Antibody variants against the IPT/TIG domain of Suppressor of Hairless

This antibody Fv covers a patch of strands and adjoining loops on the IPT/TIG domain of Drosophila melanogaster Suppressor of Hairless. The strands offer mostly aromatic and aliphatic side chains, while the loops are largely polar. Every binding verdict below comes from a prediction, and the structures too are computed rather than measured.

Target: PIVNSLNLNGGGDVAMLELSGDNFTPHLQVWFGDVEAETMYRCTETLLCVVPEISQFRGEWLWVRQPTQVPISLVRNDGIIYATGLTFTYT

Starting Fv: VH: EVQLVQSGAEVKKPGSSVKVSCKASGGNFRDLSISWVRQAPGQGLEWMGVIIPLFGKTNYAQKFQGRVTITADESTSTAYMELSSLRSEDTAVYYCARYEVGEETGELKFYWGQGTLVTVSS VL: NFMLTQPHSVSESPGKTVTISCTRSSGSIGDSYVQWYQQRPGSAPTTVIYDGSKRPSGVPDRFSGSIDSSSNSASLTISGLKTEDEADYYCQSYDDSTKSFVFGGGTKLTVL

Folding the sequences together gives this model.
């Protein structure tokens, strides 16, 4: 799988992140740093996920003191980790 | 290139514990998932569990739940498998196995340790 | 929870082609990734196929893998058999319901 871009969708209480790329499968989960996000498979080119609340992160990831930037990974259900090379910034 | 070196053979008595190490040289230890697989004499391969050091997560096969503990020490690039309450049927060769994803190509590289014989006898 | 069934043994002559099957007992074989491992006597296993049909770097292209959804099975095919291919072969898949890897029982390949 390859991720080409991230598109932050939504407002209000729940933020959704759309991942555009290729070779996606229903067996992938999106991880923000070390936090697994609720992930929804749409097609081989699109995943959606719920942006985790910053309170779910451990230690120095707390954003309240400074902007928090976390790497985005795709993790296959059998444990294979695909680094996307992309990051998400909490503002 | 990654090389996996396991600790040496051990002879144990029933009821005791064994801890087998698996040291990686090369590669990024945090980005790997490390599985432990055993093979009794003349038998097939049996999965025991996995650790993903980056996330600190472990999963164990139900058969071994409660008896196996898999840990990792990032500072030494070493994974450990400890099996307690040993029985004669735990006599087996224990393997660690790892894989990593090549950078942007997505290719997988696979590594197996040389195996560690654990003999449980009275 | 499912099982992977392999023939206990297969044999074929050098230069010929052999296929080793790996049948999943329940659920779909296409719902998980299938690996194939080769193990020569006294040695650690090595991976010859991953994700159903892909070869790791260094594995000869005479090794190929396939998935057949209609028979719910994976297959390892070795063409141009060589005596060095004589080994035990294991298929392996992942059971998402138990978060566990599942190995087939193994197939002894004899090259006559």
């Amino acid at each position: 799988p390859i991720v080409n871009s991230l598109n932050l969708n939504g407002g209000g209480d729940v933020a959704m992140l759309e991942l555009s790329g290729d070779n996606f499968t229903p067996h992938l989960q999106v991880w923000f740093g070390d936090v697994e996000a609720e992930t929804m498979y749409r097609c081989t080119e699109t995943l959606l996920c719920v942006v985790p609340e910053i309170s779910q992160f451990r230690g120095e990831w707390l954003w309240v003191r400074q902007p928090t930037q976390v790497p985005i990974s795709l993790v296959r259900n059998d444990g294979i980790i695909y680094a996307t090379g992309l990051t998400f910034t909490y503002t | 290139e990654v090389q996996l070196v396991q600790s040496g053979a051990e002879v144990k008595k029933p009821g005791s514990s064994v801890k087998v190490s698996c040291k990686a040289s090369g590669g990024n230890f945090r980005d790997l998932s490390i599985s432990w697989v055993r093979q009794a004499p003349g038998q097939g391969l049996e999965w025991m569990g996995v650790i993903i050091p980056l996330f600190g997560k472990t999963n164990y096969a139900q058969k071994f739940q409660g008896r196996v503990t898999i840990t990792a020490d990032e500072s030494t690039s070493t994974a450990y498998m400890e099996l307690s309450s040993l029985r004669s049927e735990d006599t087996a060769v224990y393997y660690c196995a790892r894989y990593e994803v090549g950078e942007e190509t997505g290719e997988l590289k696979f590594y197996w340790g040389q195996g560690t014989l654990v003999t449980v006898s009275s | 929870n499912f099982m992977l069934t392999q023939p206990h043994s297969v044999s074929e002559s050098p230069g010929k082609t052999v296929t080793i099957s790996c049948t999943r007992s329940s659920g779909s074989i296409g719902d998980s990734y299938v690996q194939w491992y080769q193990q020569r006597p006294g040695s650690a296993p090595t991976t010859v196929i991953y994700d159903g049909s892909k070869r790791p770097s260094g594995v000869p292209d005479r090794f190929s893998g396939s998935i057949d959804s209609s028979s719910n099975s994976a297959s390892l095919t070795i063409s141009g058999l060589k005596t060095e291919d004589e080994a035990d072969y294991y298929c392996q898949s992942y059971d998402d319901s138990t978060k566990s890897f599942v190995f087939g029982g193994g197939t002894k390949l004899t090259v006559l």

H: and L: mark the binder's heavy and light chains, and unprefixed residues belong to the target. Numbering is sequential along each chain. Each variant is built on and compared with the reference, meaning the best design so far.

1. Once H:Lys57→Ile, L:Tyr33→Glu and L:Phe101→Tyr are in the sequence, predicted affinity is lower. L:Glu33 still touches Arg76 but loses the tyrosine's hydrogen bond to Thr25 and its packing against His27. H:Ile57 keeps the Trp31 contact. L:Tyr101 adds a hydrogen bond to the Asp78 backbone, and L:Asp31 replaces L:Tyr94 in bonding to Asn77. The missing CDR-L1 ring is a plausible cause, though it is not isolated.

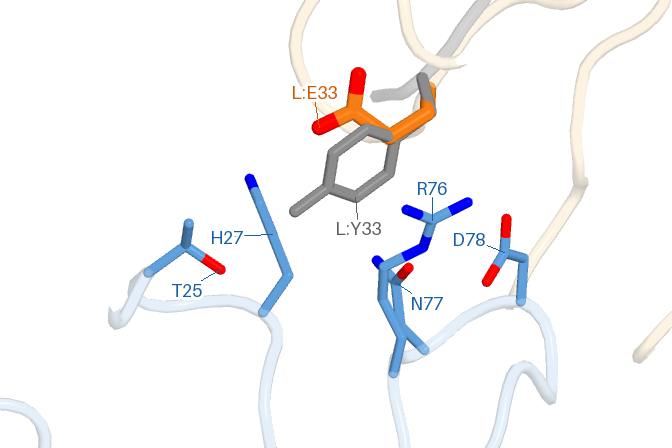
L:Tyr33→Glu near Thr25, His27 and Arg76, with the old side chain gray, the new one orange and target residues blue. In every panel, a dashed line is a polar contact in that particular model; the discussion ignores those that don't recur across predictions.

2. Applied together, H:Ser33→Asn, H:Tyr99→Asp and L:Phe101→Tyr are predicted to be neutral for binding. H:Asn33 and L:Tyr101 add hydrogen bonds to the backbones of Gly79 and Asp78, respectively, and H:Asp99 still lies against Ile80. Possible offsets are L:Tyr33 leaving His27 and H:Glu74 approaching the like-charged Glu60.

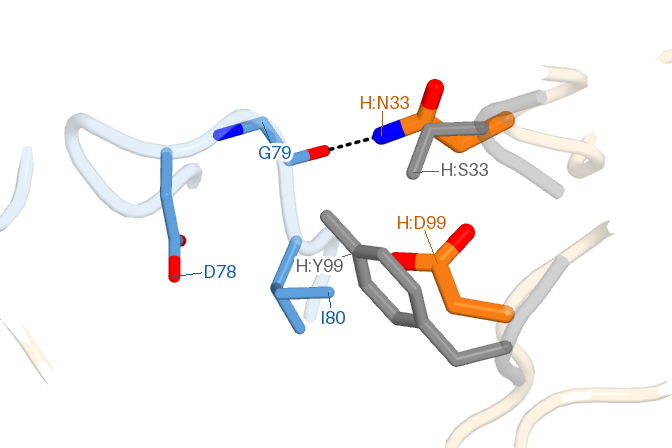
H:Tyr99→Asp and H:Ser33→Asn beside Asp78, Gly79 and Ile80.

3. Computed affinity following L:Asp31→His turns out lower. Either side chain only grazes His27, so the effect may be indirect. H:Leu108 gains contact with Tyr82, but L:Tyr94 loses its bond to the Asn77 backbone, L:Phe101 leaves Asp78, and H:Phe55 leaves Asp34.

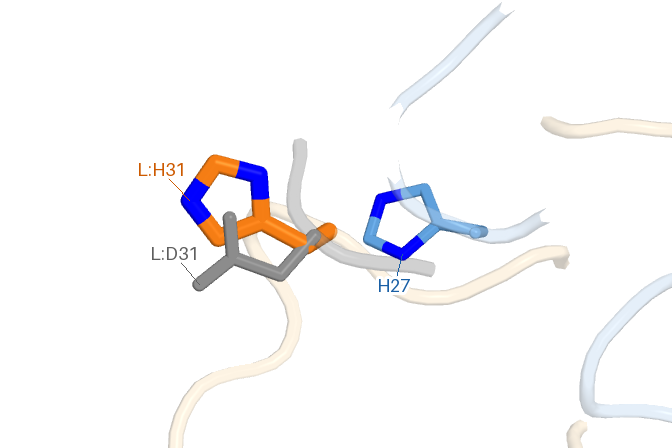
L:Asp31→His next to His27.

4. With L:Gly30→His, L:Tyr33→Lys and L:Tyr94→Phe in place, expected affinity is far lower. The complex cannot be modelled reliably, so the new contacts are unknown. On chemical grounds, L:Lys33 would put a positive charge near Arg76, and L:Phe94 lacks the hydroxyl that probably bonds to Asn77. The original L:Gly30 makes no consistent contact.

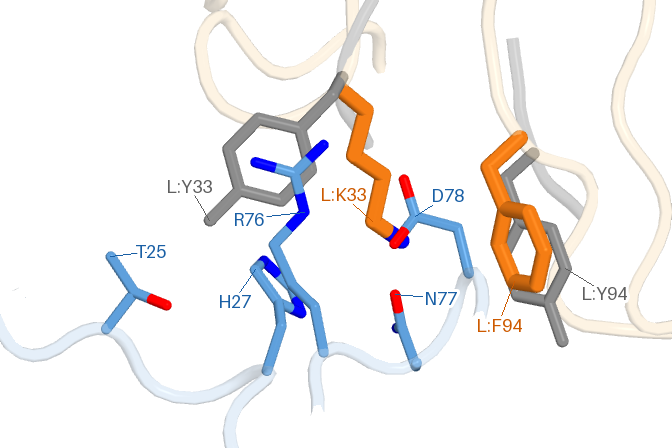
L:Tyr33→Lys and L:Tyr94→Phe with Thr25, His27, Arg76, Asn77 and Asp78.

5. In this binder, H:Asp31→Phe, H:Ile52→Phe and L:Asp96→Gln are predicted to leave binding about the same. All three turn glancing contacts into packing: H:Phe31 against Ala83, H:Phe52 against Gly79 and Ile81, and L:Gln96 against Asn77. Losses elsewhere may cancel this, since H:Lys57 leaves Trp31, L:Tyr33 leaves His27, and L:Tyr94 loses its backbone hydrogen bond.

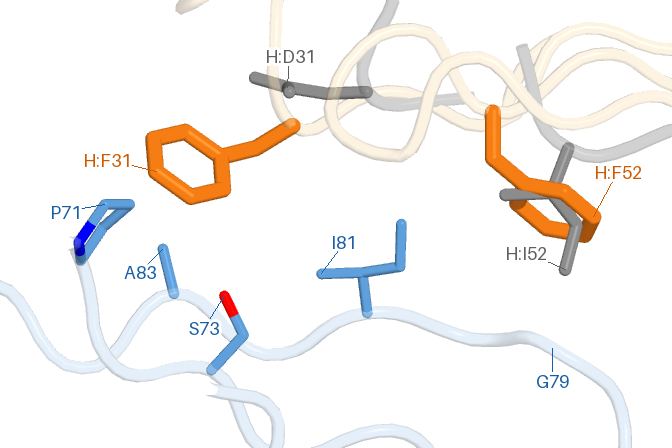
H:Asp31→Phe and H:Ile52→Phe near Gly79, Ile81 and Ala83.

6. Modelled affinity after H:Phe55→Tyr, H:Tyr99→Ser and H:Val101→Lys comes out lower. H:Tyr55 keeps the ring's contacts with Trp31, Asp34, Val75 and Ile81 and adds a hydrogen bond to Ser73, while H:Lys57 gains a salt bridge to Glu36. However, H:Ser99 hardly reaches Ile80, and H:Lys101 gives up Tyr82 and merely brushes Ala83. Lost CDR-H3 packing may outweigh the polar gains.

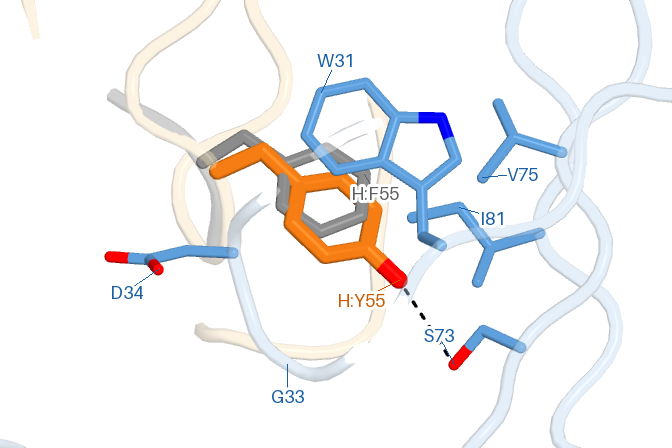
H:Phe55→Tyr among Trp31, Asp34, Ser73, Val75 and Ile81.

7. Once H:Leu108→Asp, L:Asp31→His and L:Tyr94→Phe are introduced, predicted affinity drops. No dependable binding geometry emerges, so explanations are tentative. A carboxylate should be a poor substitute for leucine against the nonpolar Ile80, and L:Phe94 again removes the hydroxyl near Asn77. L:His31 is already unfavorable alone in variant 3.

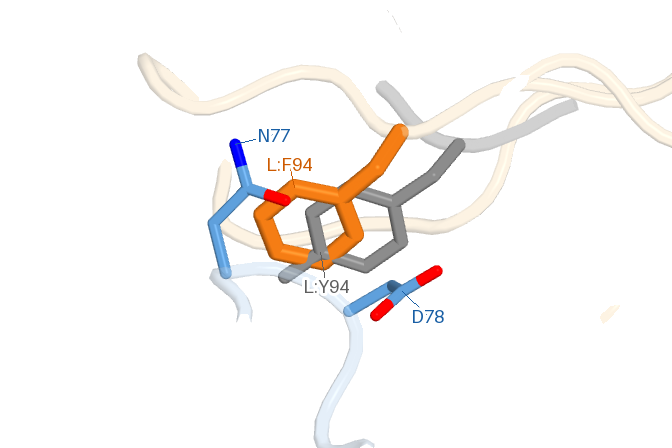
L:Tyr94→Phe beside Asn77 and Asp78.

8. Applied to the starting Fv, which is still the reference, H:Asp31→Tyr, H:Ile52→Leu and H:Val101→Tyr are predicted to benefit binding. H:Tyr31 rests on Ile81 and Ala83, and H:Leu52 on Gly79 and Ile81, where their predecessors make only marginal contact. H:Tyr101 meets Tyr82 with a ring in place of a small branched group, and H:Leu54 now reaches Ile81. Fuller coverage of this hydrophobic strand is the likely reason, though no single mutation can be credited. All three are carried forward.

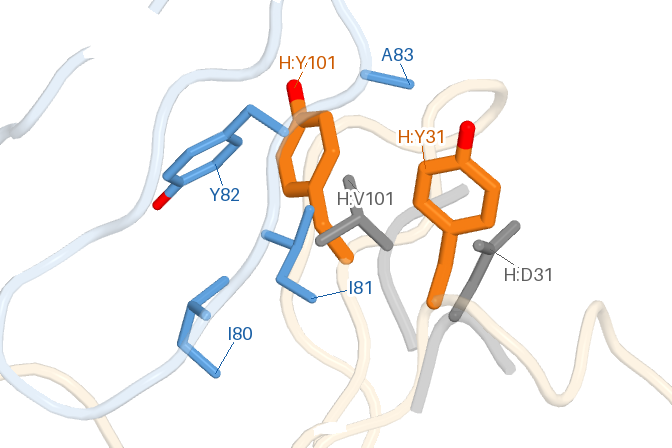
H:Val101→Tyr and H:Asp31→Tyr along Ile80, Ile81, Tyr82 and Ala83.

9. Computed affinity following H:Tyr31→Met, H:Tyr99→Phe and L:Tyr94→Leu is essentially unchanged. H:Met31 holds Ile81 but not Ala83, and L:Leu94 keeps its packing on Asn77 and Asp78 without the hydrogen bond. H:Tyr99 only skims Ile80 in this reference, as does its replacement. Hydrogen bonds gained from L:Tyr33 to Thr25 and from L:Asp96 to His27 may compensate. The reference stands.

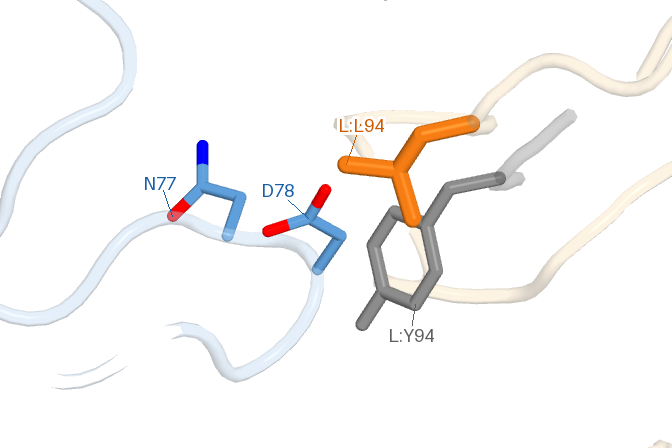
L:Tyr94→Leu beside Asn77 and Asp78.

10. With H:Tyr99→Ser alone in the sequence, expected affinity is higher, and this becomes the reference. Both residues scarcely touch Ile80, so the contacts do not explain the gain. The same mutation is part of the unfavorable variant 6, a reminder that companions or background can hide a useful change.

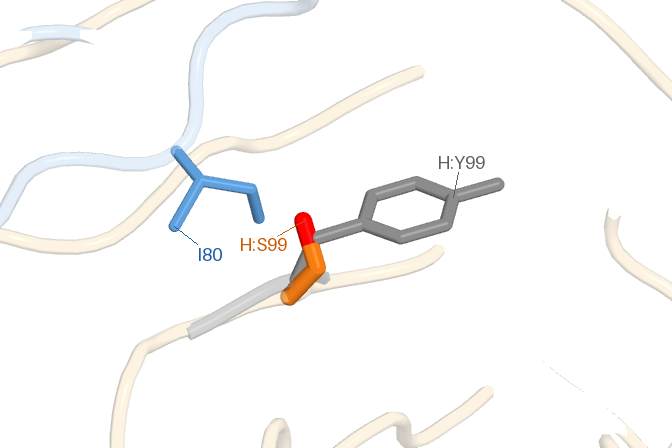
H:Tyr99→Ser near Ile80.

11. Applied to this reference, H:Leu52→Ile, H:Tyr101→Val and H:Gly102→Val are predicted to be detrimental to binding. H:Ile52 touches Ile81 as well as Gly79, H:Val101 still meets Tyr82, and H:Val102, like the glycine, has no stable target contact. Around them, H:Tyr31 loses Ala83, and H:Leu54 and H:Phe55 lose Ile81, while contacts with Trp61 appear. This suggests a poorer fit along the strand, although replacing glycine could also strain CDR-H3.

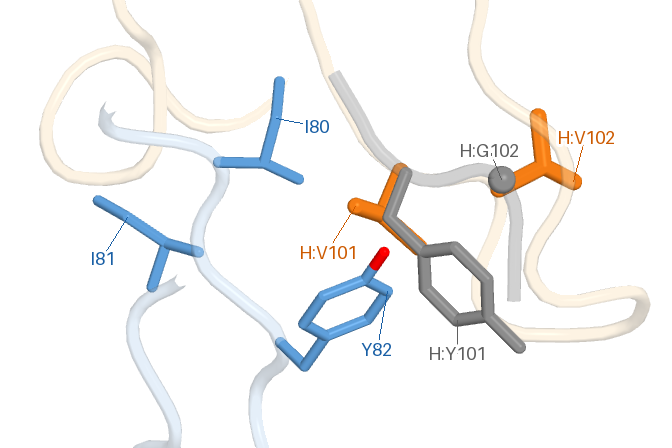
H:Tyr101→Val and H:Gly102→Val with Ile80, Ile81 and Tyr82.

12. Modelled affinity following H:Arg30→Ser, H:Leu32→Val and H:Leu108→Ile turns out slightly higher, and all three are kept. H:Ser30 gives up the arginine's salt bridge to Glu60 and just brushes Ile81, as H:Val32 now does too. H:Ile108 sits against Ile80 like the leucine before it. The contacts offer no clear reason for the small gain, but the salt bridge appears dispensable.

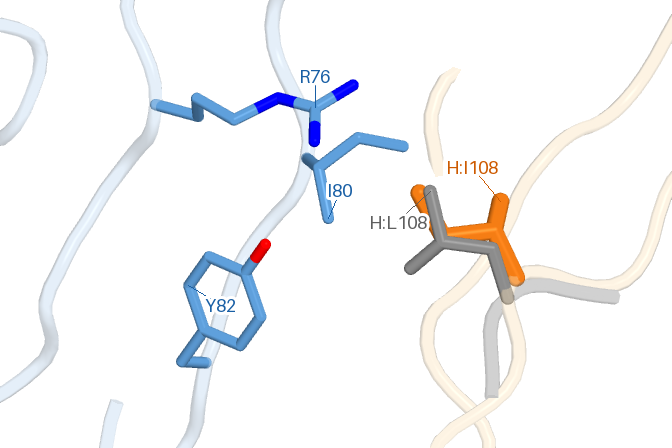
H:Leu108→Ile near Arg76, Ile80 and Tyr82.

13. Once H:Asn28→Ser is in the sequence, predicted affinity is about the same. Neither residue at this CDR-H1 position steadily engages the target, which fits the result. The mutation is not retained.

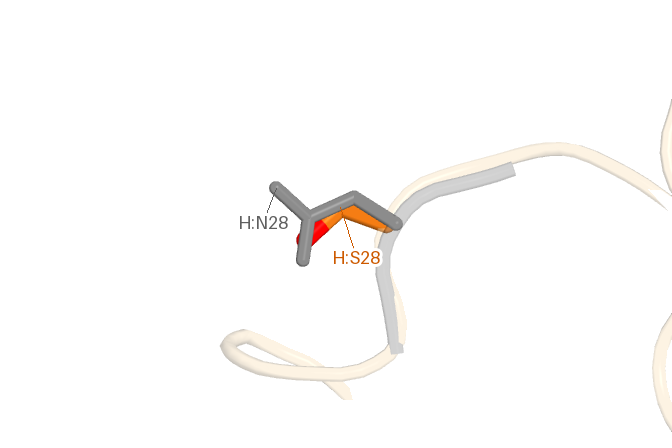
H:Asn28→Ser, with no target residue close enough to draw.

14. On its own, H:Ser33→Asn is predicted to be neutral for binding. Serine hardly reaches Gly79, whereas asparagine lies against it and bonds to its backbone. That bond also appears without net benefit in variant 2, perhaps because it only repays the cost of stripping water from the amide. H:Ser33 stays.

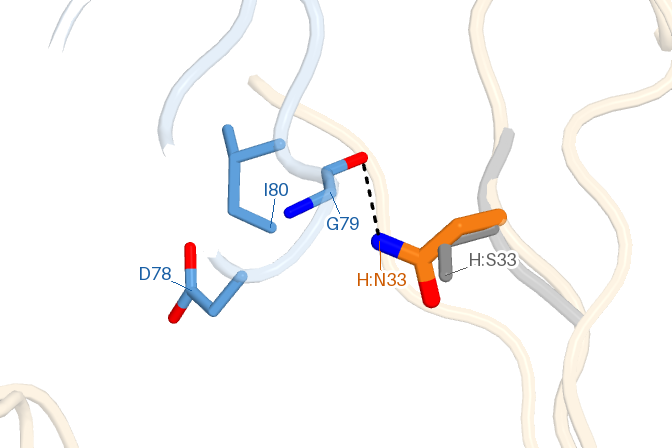
H:Ser33→Asn beside Asp78, Gly79 and Ile80.

15. Computed affinity after the reversion H:Ile108→Leu is effectively unchanged. Both isomers nestle against Ile80, and H:Leu52 picks up contact with Ile81. The slight gain in variant 12 therefore probably owes more to its CDR-H1 mutations. The reference keeps H:Ile108.

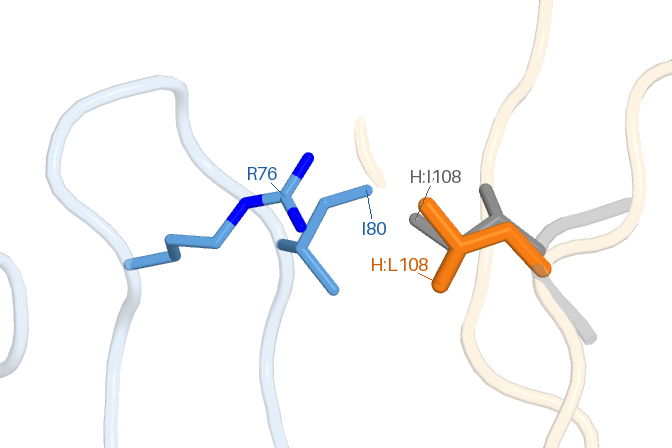
H:Ile108→Leu near Arg76 and Ile80.

16. With H:Leu52→Asn in place, expected affinity is lower. Leucine's packing against Gly79 gives way to a hydrogen bond with that residue's backbone and a contact with Ile81. The likely inference is that burying an amide beside this hydrophobic strand costs more than the bond returns.

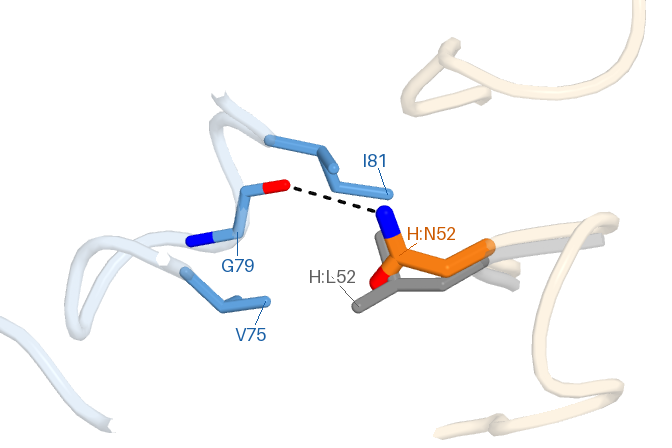
H:Leu52→Asn among Val75, Gly79 and Ile81.

The best design overall is variant 12, which has a confidently modelled interface and is predicted to bind far better than the start. It carries H:Arg30→Ser, H:Asp31→Tyr, H:Leu32→Val, H:Ile52→Leu, H:Tyr99→Ser, H:Val101→Tyr and H:Leu108→Ile, with the light chain unchanged.

Final Fv: VH: EVQLVQSGAEVKKPGSSVKVSCKASGGNFSYVSISWVRQAPGQGLEWMGVILPLFGKTNYAQKFQGRVTITADESTSTAYMELSSLRSEDTAVYYCARSEYGEETGEIKFYWGQGTLVTVSS VL: NFMLTQPHSVSESPGKTVTISCTRSSGSIGDSYVQWYQQRPGSAPTTVIYDGSKRPSGVPDRFSGSIDSSSNSASLTISGLKTEDEADYYCQSYDDSTKSFVFGGGTKLTVL

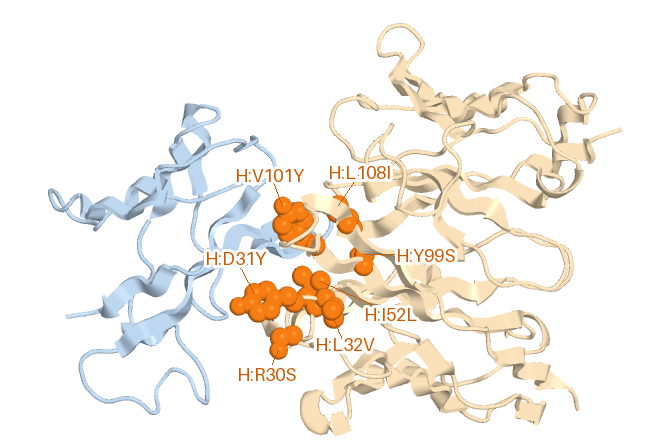
The whole final complex, with the target pale blue, the binder pale orange and side chains that differ from the start as orange spheres.

For this target, the predictions favor nonpolar heavy-chain coverage from Gly79 to Ala83: H:Leu52 on Gly79, isoleucine or leucine at H:108 on Ile80, H:Leu54 on Ile81, H:Tyr101 on Tyr82, and H:Tyr31 across Ile81 and Ala83. Support for those tyrosines comes only from combined mutations. H:Phe55 spans Trp31, Asp34, Val75 and Ile81, H:Lys57 also rests on Trp31, and serine is preferred to tyrosine at H:99.

On the polar side, they favor keeping the light chain's rings and charge pairing: L:Tyr33 against His27 and Arg76, L:Asp51 salt-bridged to Arg76, L:Tyr94 on Asn77 and Asp78, and L:Phe101 on Asp78. They disfavor asparagine at H:52 and histidine at L:31 and, less certainly, charged residues at L:33, H:101 and H:108. An extra hydrogen bond is not enough by itself to improve predicted binding, especially when it costs a hydrophobic side chain.